# Mutating a minibinder against rhamnose isomerase

The target is rhamnose isomerase from Actinomycetes, possibly a single domain of it.

Target sequence: MALLLREAKLGAFDFNSRFYADDDLMVGAADPFQLFRIMHEIVSADALKVEAGIAFMLDQCHNIEPKIPAQIRSVMNVQEATAKALLVNRDALAEAQQAGDVLGANAVFMDAYNTDVRPLLAEVRQEMGLDPDPVTAYRRSGYADKIVAERVGGQQAGWGA

Starting minibinder: SRRVIEEKGGVKVEEVDGKLVLVISKNDDAVDFVVVVNDDDDDDAVILIFPKPYVIWKKKLKKFINS

Backbone model:
């Protein structure tokens, strides 16, 4: 499997807390438009064309419980921002920027940002044979229920289930 | 070292070298993403986005981009 080696080769994109004013939030929760703009820059640099995958280093969700659903939501936020970034009409954007049309350039970004990409990503997951909602898939796995039962019974709790 | 804690319905939870690893996948060839959680370290998570789903939805999205 190529994923273990490709992580080191691709380099990590560090979404450190300086882009999001609150370390207790999921990635993109405090400023989803900023996450979208960051992903647009990454997509425009063609940094996501590598076959093996891309690793993101996220230094957030520090004290959010339950941790695992919060991390899943953060992945979904990054995936959604990336999909929106891919929708940006690059020809229209370049034309507006070359003309110095600030309002026109902003409208191009807002049209992409305001597109609801959640149905498309759900469709892709279904085509892969997966639950369209990864949070639902996690909850159906029984891991969280197992950890909750252990906590109520006085057993040692698992990781942020 | 590696220990599988739970595996059901496209979700695998395992412990690898003291870290929690969650994999959302149909099989080894259809991985949506992996999350690695440093539960004892308050500051870290590594989120992996794998290329197969990205390639699929990138192709679908390009039809909406005006050239």
């Amino acid at each position: 499997m190529a994923l273990l080696l490709r992580e080191a080769k691709l380099g990590a994109f560090d979404f450190n807390s300086r882009f999001y004013a609150d370390d207790d939030l999921m990635v993109g929760a405090a400023d989803p438009f900023q996450l979208f703009r960051i992903m647009h820059e990454i997509v425009s640099a063609d940094a996501l064309k590598v076959e093996a995958g891309i690793a993101f280093m996220l230094d957030q969700c520090h004290n959010i419980e339950p941790k695992i659903p919060a991390q899943i939501r953060s992945v979904m936020n990054v995936q959604e921002a990336t999909a929106k970034a891919l929708l940006v009409n690059r020809d229209a954007l370049a034309e507006a920027q070359q003309a110095g049309d600030v309002l026109g350039a902003n409208a191009v970004f807002m049209d992409a940002y305001n597109t609801d990409v959640r149905p498309l990503l759900a469709e892709v997951r279904q085509e892969m044979g997966l639950d369209p909602d990864p949070v639902t898939a996690y909850r159906r796995s029984g891991y969280a229920d197992k950890i909750v039962a252990e906590r109520v019974g006085g057993q040692q709790a698992g990781w942020g289930a | 070292s590696r220990r599988v804690i739970e595996e059901k319905g496209g979700v695998k939870v395992e412990e690898v070298d003291g870290k929690l690893v969650l994999v959302i996948s149909k099989n080894d060839d259809a991985v949506d993403f992996v999350v690695v959680v440093n539960d004892d370290d308050d500051d870290d998570a590594v989120i992996l986005i794998f290329p197969k789903p990205y390639v699929i939805w990138k192709k679908k999205l390009k039809k909406f981009i005006n050239s």

All structures and binding outcomes here are computer predictions, not measurements.

## Variant 1: L22→I

L22→I, in the binder's third strand, leaves predicted binding about the same. Leucine rests against target I72 and Y138, while isoleucine meets I68 instead. Trading one hydrophobic contact for another seems to cost little, and the starting design remains the current lead.

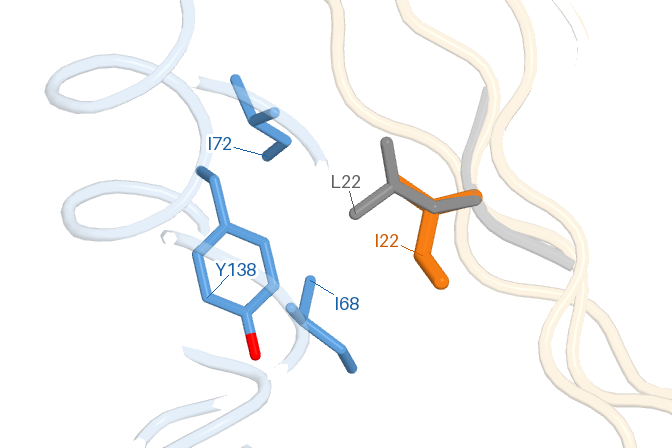
L22→I near target I68, I72 and Y138, with the old side chain gray, the new one orange and target residues blue. Each close-up shows one of several predicted models, with close polar atoms joined by dashes; the text counts only contacts that most of the models share.

## Variant 2: L22→M and I24→L

Together, these third-strand mutations make a far poorer predicted binder. Beforehand, L22 lies against target I72 and Y138, and I24 only grazes L130. Both replacements stay hydrophobic, yet the complex can no longer be modelled reliably. Shape may matter, but neither mutation can be singled out.

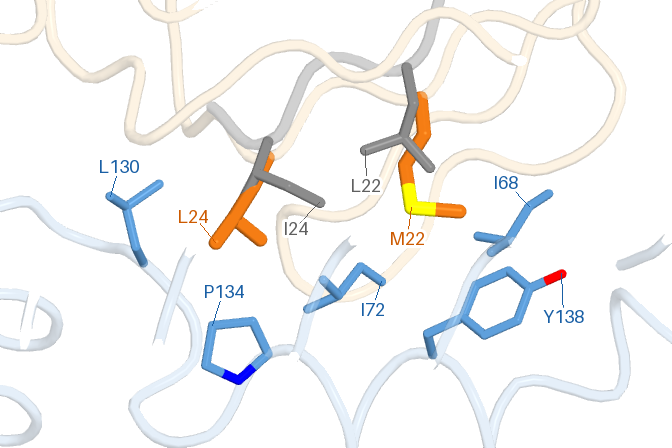
L22→M and I24→L with target I68, I72, L130, P134 and Y138.

## Variant 3: A30→G and F64→Q

This pair is predicted to weaken binding sharply. A30, in the fourth strand, skims target M128, and F64, in the binder's helix, covers L87. No dependable binding mode remains. Glycine could loosen the strand, or polar glutamine could be a poor partner for leucine.

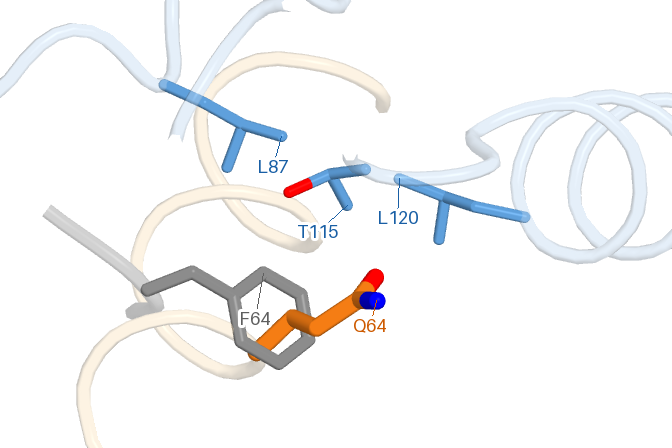
F64→Q with target L87, T115 and L120.

## Variant 4: W57→L

W57→L, in the binder's helix, gives a better predicted binder and becomes the current lead. Tryptophan touches target Q79, T82, L121 and V124. Leucine keeps L121 and V124 and exchanges the polar partners for A83, L86 and L120. A compact aliphatic side chain probably fits this nonpolar surface between target helices better than the broad indole. Farther away, the binder's D43 gains a backbone hydrogen bond to target Q60.

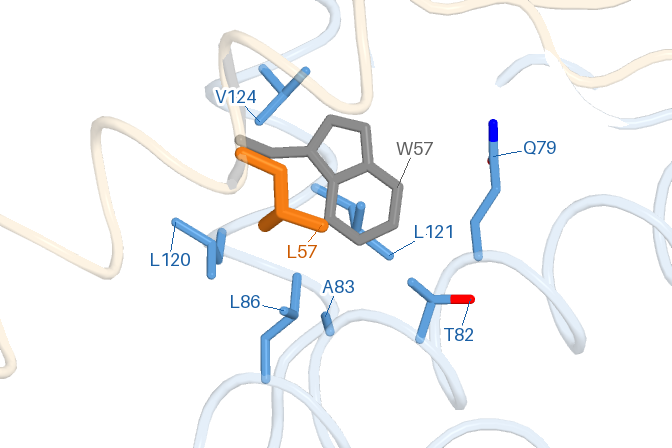
W57→L among target Q79, T82, A83, L86, L120, L121 and V124.

## Variant 5: I5→S, L20→Y and K26→W

Predicted binding is much weaker with these three mutations. In the current lead, first-strand I5 leans on target Y143. In the third strand, L20 contacts target I68, Y143 and W159, and K26 lies by G129. Serine removes hydrophobic surface and the aromatics add bulk, but with no trustworthy complex the cause stays open.

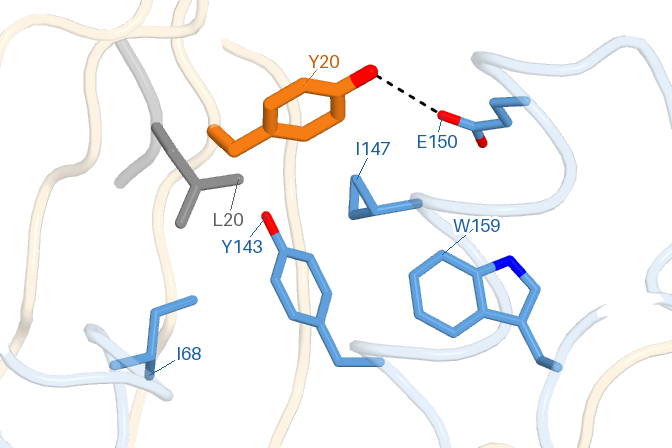
L20→Y with target I68, Y143, I147, E150 and W159.

## Variant 6: S25→Y, D28→K and V55→I

This variant is a much poorer predicted binder. Third-strand S25 and loop residue D28 only brush target L130 and E7, respectively, while V55 in the helix touches V50. The mutations add bulk and reverse a charge, and the binder's placement becomes uncertain. The modest original contacts do not explain so large a loss.

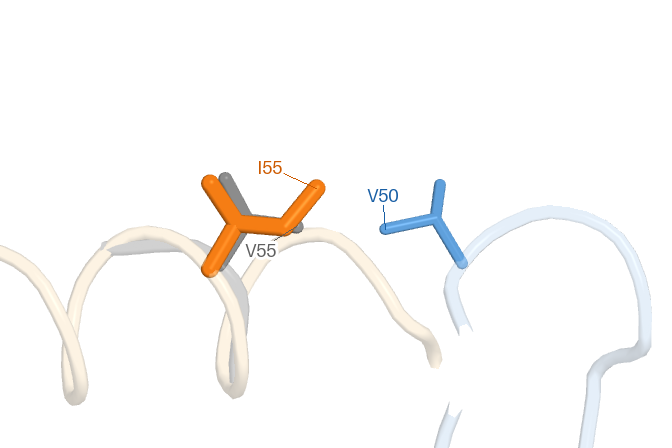
V55→I beside target V50.

## Variant 7: L22→I

On the lead carrying L57, L22→I again makes no appreciable difference to predicted binding. The side chain switches from target I72 to I68, suggesting that either isomer suits this hydrophobic patch. L22 stays.

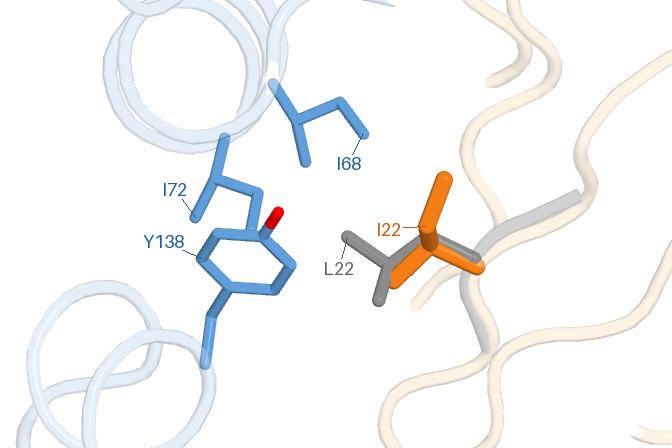
L22→I with target I68, I72 and Y138.

## Variant 8: I47→F and L48→Y

These fifth-strand mutations are predicted to strengthen binding, and both join the current lead. This strand pairs with a target strand, and position 47 keeps its backbone hydrogen bonding to target F56. Phenylalanine retains target L58 and V75, gives up S74, and adds side-chain contact with F56 and V78. Y48 stays against target A55 but loses L5. Fuller hydrophobic packing by F47 is a plausible explanation, although neither mutation is tested alone.

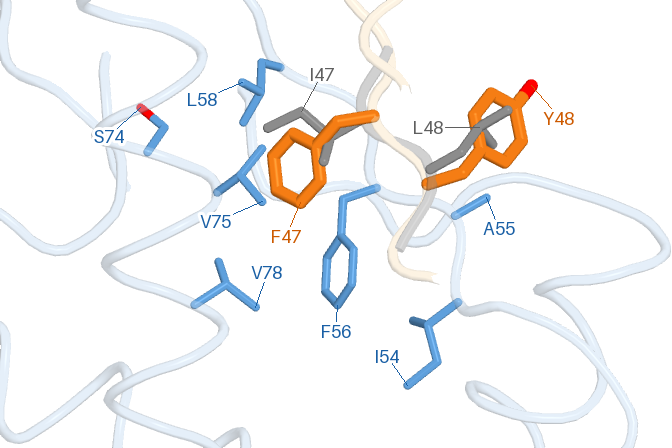
I47→F and L48→Y with target I54, A55, F56, L58, S74, V75 and V78.

## Variant 9: K60→R

Predicted binding is essentially unchanged by K60→R in the helix. Both side chains form salt bridges with target E123 and E127 and touch V124, though arginine loses L120. Preserving the charge pairing presumably makes the swap neutral, and the lead keeps K60.

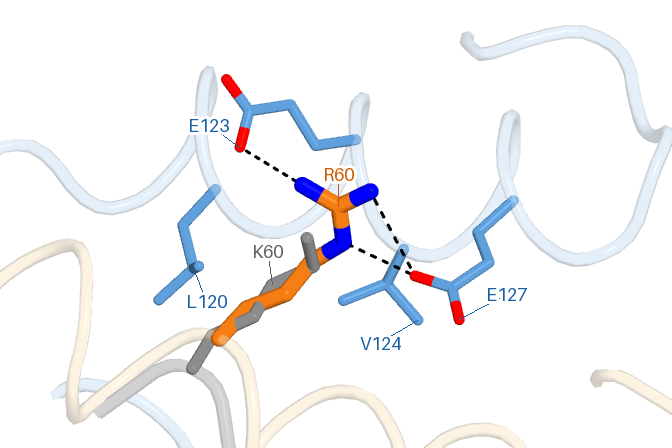
K60→R with target L120, E123, V124 and E127.

## Variant 10: E6→V

With E6→V in the first strand, the design is a better predicted binder and takes over as current lead. Both residues sit against target Y143, so the gain involves no new partner there. Valine may offer the ring a more suitable nonpolar surface, and it also favors strand conformations. Elsewhere, the binder's I65 gains contact with target L87.

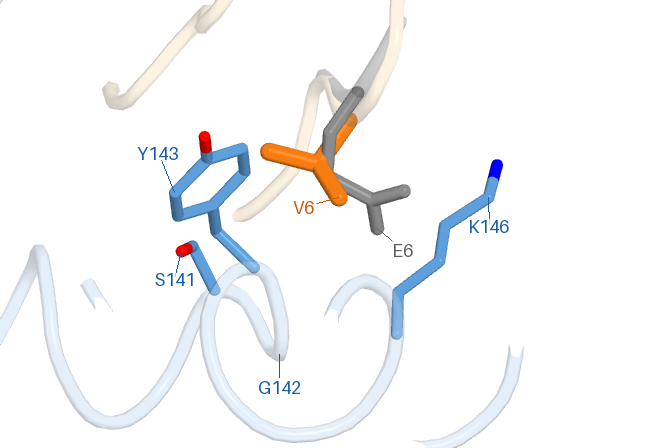
E6→V with target S141, G142, Y143 and K146.

## Variant 11: R2→Q, L20→Q and F33→L

The combination is predicted to weaken binding greatly. First-strand R2 has no consistent partner, but L20 contacts target I68 and Y143, and fourth-strand F33 nestles among I72, V75 and P134. No convincing complex emerges. Making position 20 polar while shrinking position 33 could erode the hydrophobic interface, though their separate effects are unknown.

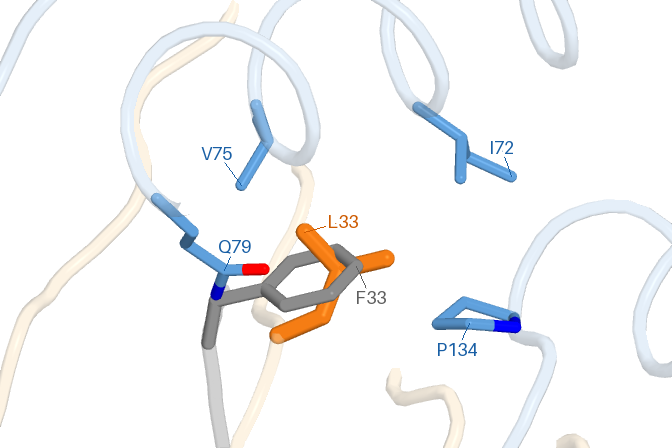
F33→L with target I72, V75, Q79 and P134.

## Variant 12: F50→E and I56→T

These mutations yield a poorer predicted binder. F50, in the fifth strand, barely reaches target A52, and glutamate finds no steady partner. In the helix, I56 lies across target V124, E127 and M128, whereas threonine only grazes V124. That lost packing may account for the decline, but the new charge at position 50 could also contribute.

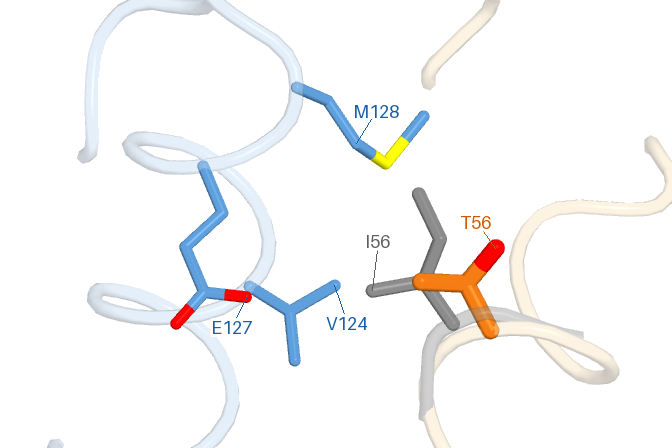
I56→T with target V124, E127 and M128.

## Variant 13: R3→M and D32→L

Binding is predicted to weaken severely with this pair. First-strand R3 forms a salt bridge with target E150, while fourth-strand D32 pairs with R125 and hydrogen-bonds to Q79. Nonpolar replacements cannot make these interactions, which may be why the model finds no reliable arrangement. Either loss could dominate.

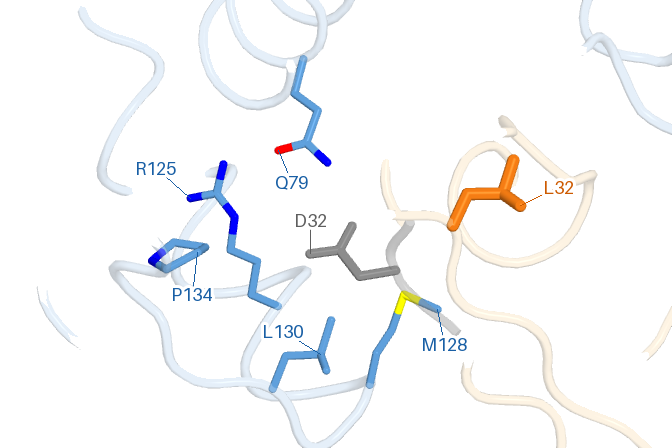
D32→L with target Q79, R125, M128, L130 and P134.

## Variant 14: S25→G and L61→K

The double mutant is a poorer predicted binder. Position 25 stays in marginal contact with target L130. In the helix, L61 touches target L86, L87 and L120, but lysine keeps only L86, adding a hydrogen bond to its backbone. That bond probably fails to repay the lost hydrophobic contact, though glycine may also destabilize the third strand.

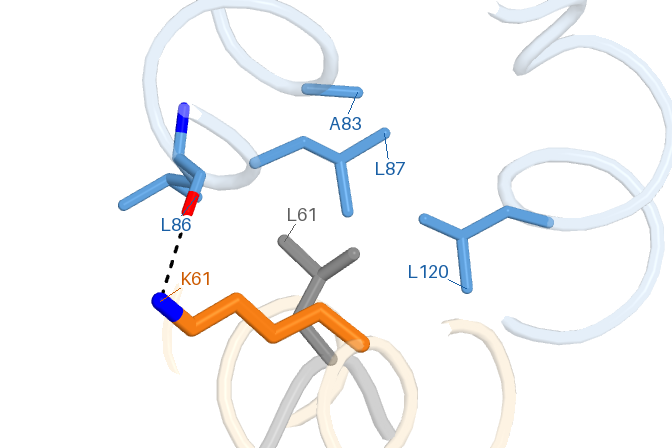
L61→K with target A83, L86, L87 and L120.

## Variant 15: I5→L and L22→I

These strand mutations leave predicted binding roughly level, and neither is kept. L5 in the binder retains target Y143 but loses its contact and backbone hydrogen bond with K146. Position 22 again moves from target I72 to I68. Both sites appear to tolerate an exchange of leucine and isoleucine.

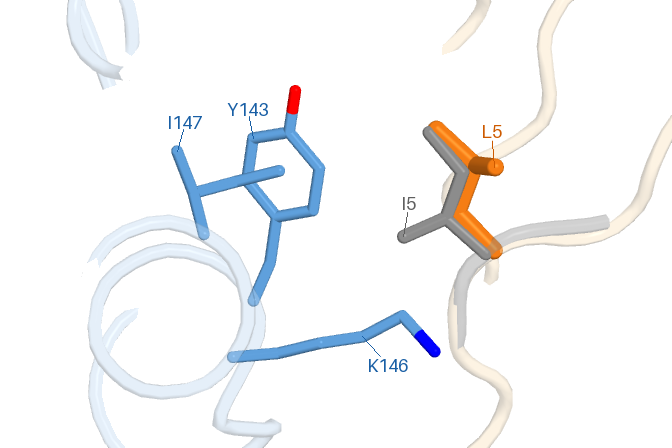
I5→L with target Y143, K146 and I147.

## Variant 16: V37→I, I49→L and K59→R

Together these are predicted to strengthen binding, and all three enter the current lead. Fourth-strand position 37 still meets target Q71. Fifth-strand position 49 keeps its backbone pairing with target I54 and its contact with F56. In the helix, K59 has no stable partner, whereas arginine forms a salt bridge with target E127. An unfavorable approach between binder D44 and target D59 also disappears. Better electrostatics may explain the gain, but no single mutation can be credited.

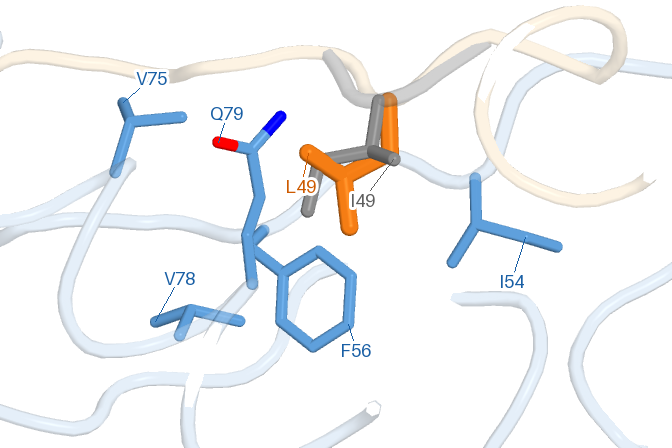
I49→L with target I54, F56, V75, V78 and Q79.

## Variant 17: K26→P and D44→T

This variant is about as good a predicted binder as the current lead, which stands. Third-strand proline touches target M128 and L130 in place of lysine's G129. Loop position 44 remains only loosely associated with the target near D59. The extra nonpolar contact brings no evident net benefit.

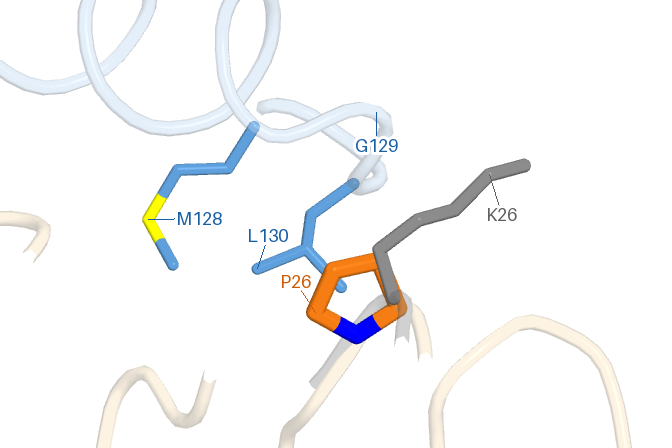
K26→P with target M128, G129 and L130.

## Variant 18: D43→T and K60→H

Predicted binding holds steady with these mutations, and they are not carried forward. In the loop, threonine loses D43's salt bridge to target K67 and only skims H62. In the helix, histidine replaces K60's salt bridges to target E123 and E127 with hydrogen bonds. Polar contact may suffice there, perhaps because R59 also engages E127.

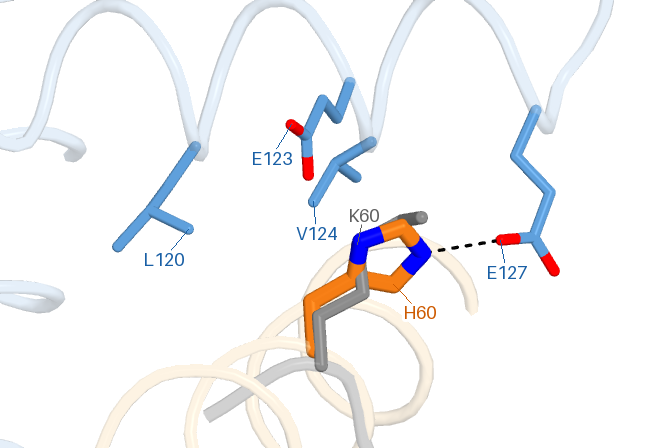
K60→H with target L120, E123, V124 and E127.

## The final design and what the target wants

The best design is variant 16, a far better predicted binder than the start, with a confidently modelled interface. It carries E6→V, V37→I, I47→F, L48→Y, I49→L, W57→L and K59→R.

Final sequence: SRRVIVEKGGVKVEEVDGKLVLVISKNDDAVDFVVVINDDDDDDAVFYLFPKPYVILKRKLKKFINS

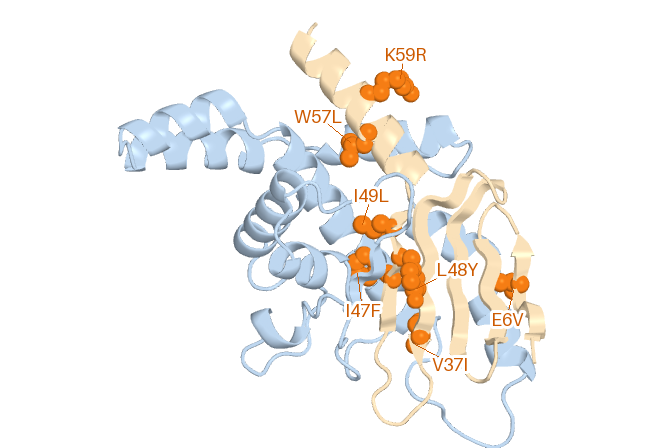
The final complex, with the target pale blue, the binder pale orange and side chains that differ from the start as orange spheres.

The predictions favor a binder strand at positions 45–49 that pairs with target I54, F56 and L58, flanked by hydrophobic side chains. F47 reaches target V75 and V78, while F33 and either leucine or isoleucine at 22 cover the neighboring helical surface. Target Y143 suits aliphatic residues at binder positions 5 and 6.

On the binder's helix, the predictions prefer leucine to tryptophan at 57, with nonpolar I56, L61 and F64 completing the surface against target L86, L87, L120 and V124. The benefits of L57 and V6 are the only ones shown in isolation.

Around these patches, the favored design pairs R3 with target E150, D32 with R125 and Q79, and R59 with E127. Position 60 accepts lysine, arginine or histidine opposite target E123 and E127.

The predictions argue against putting polar residues at binder positions 5, 20, 56, 61 or 64, shrinking F33, or making R3 and D32 nonpolar. Each of those warnings comes from combined mutations, so none is established for a position on its own.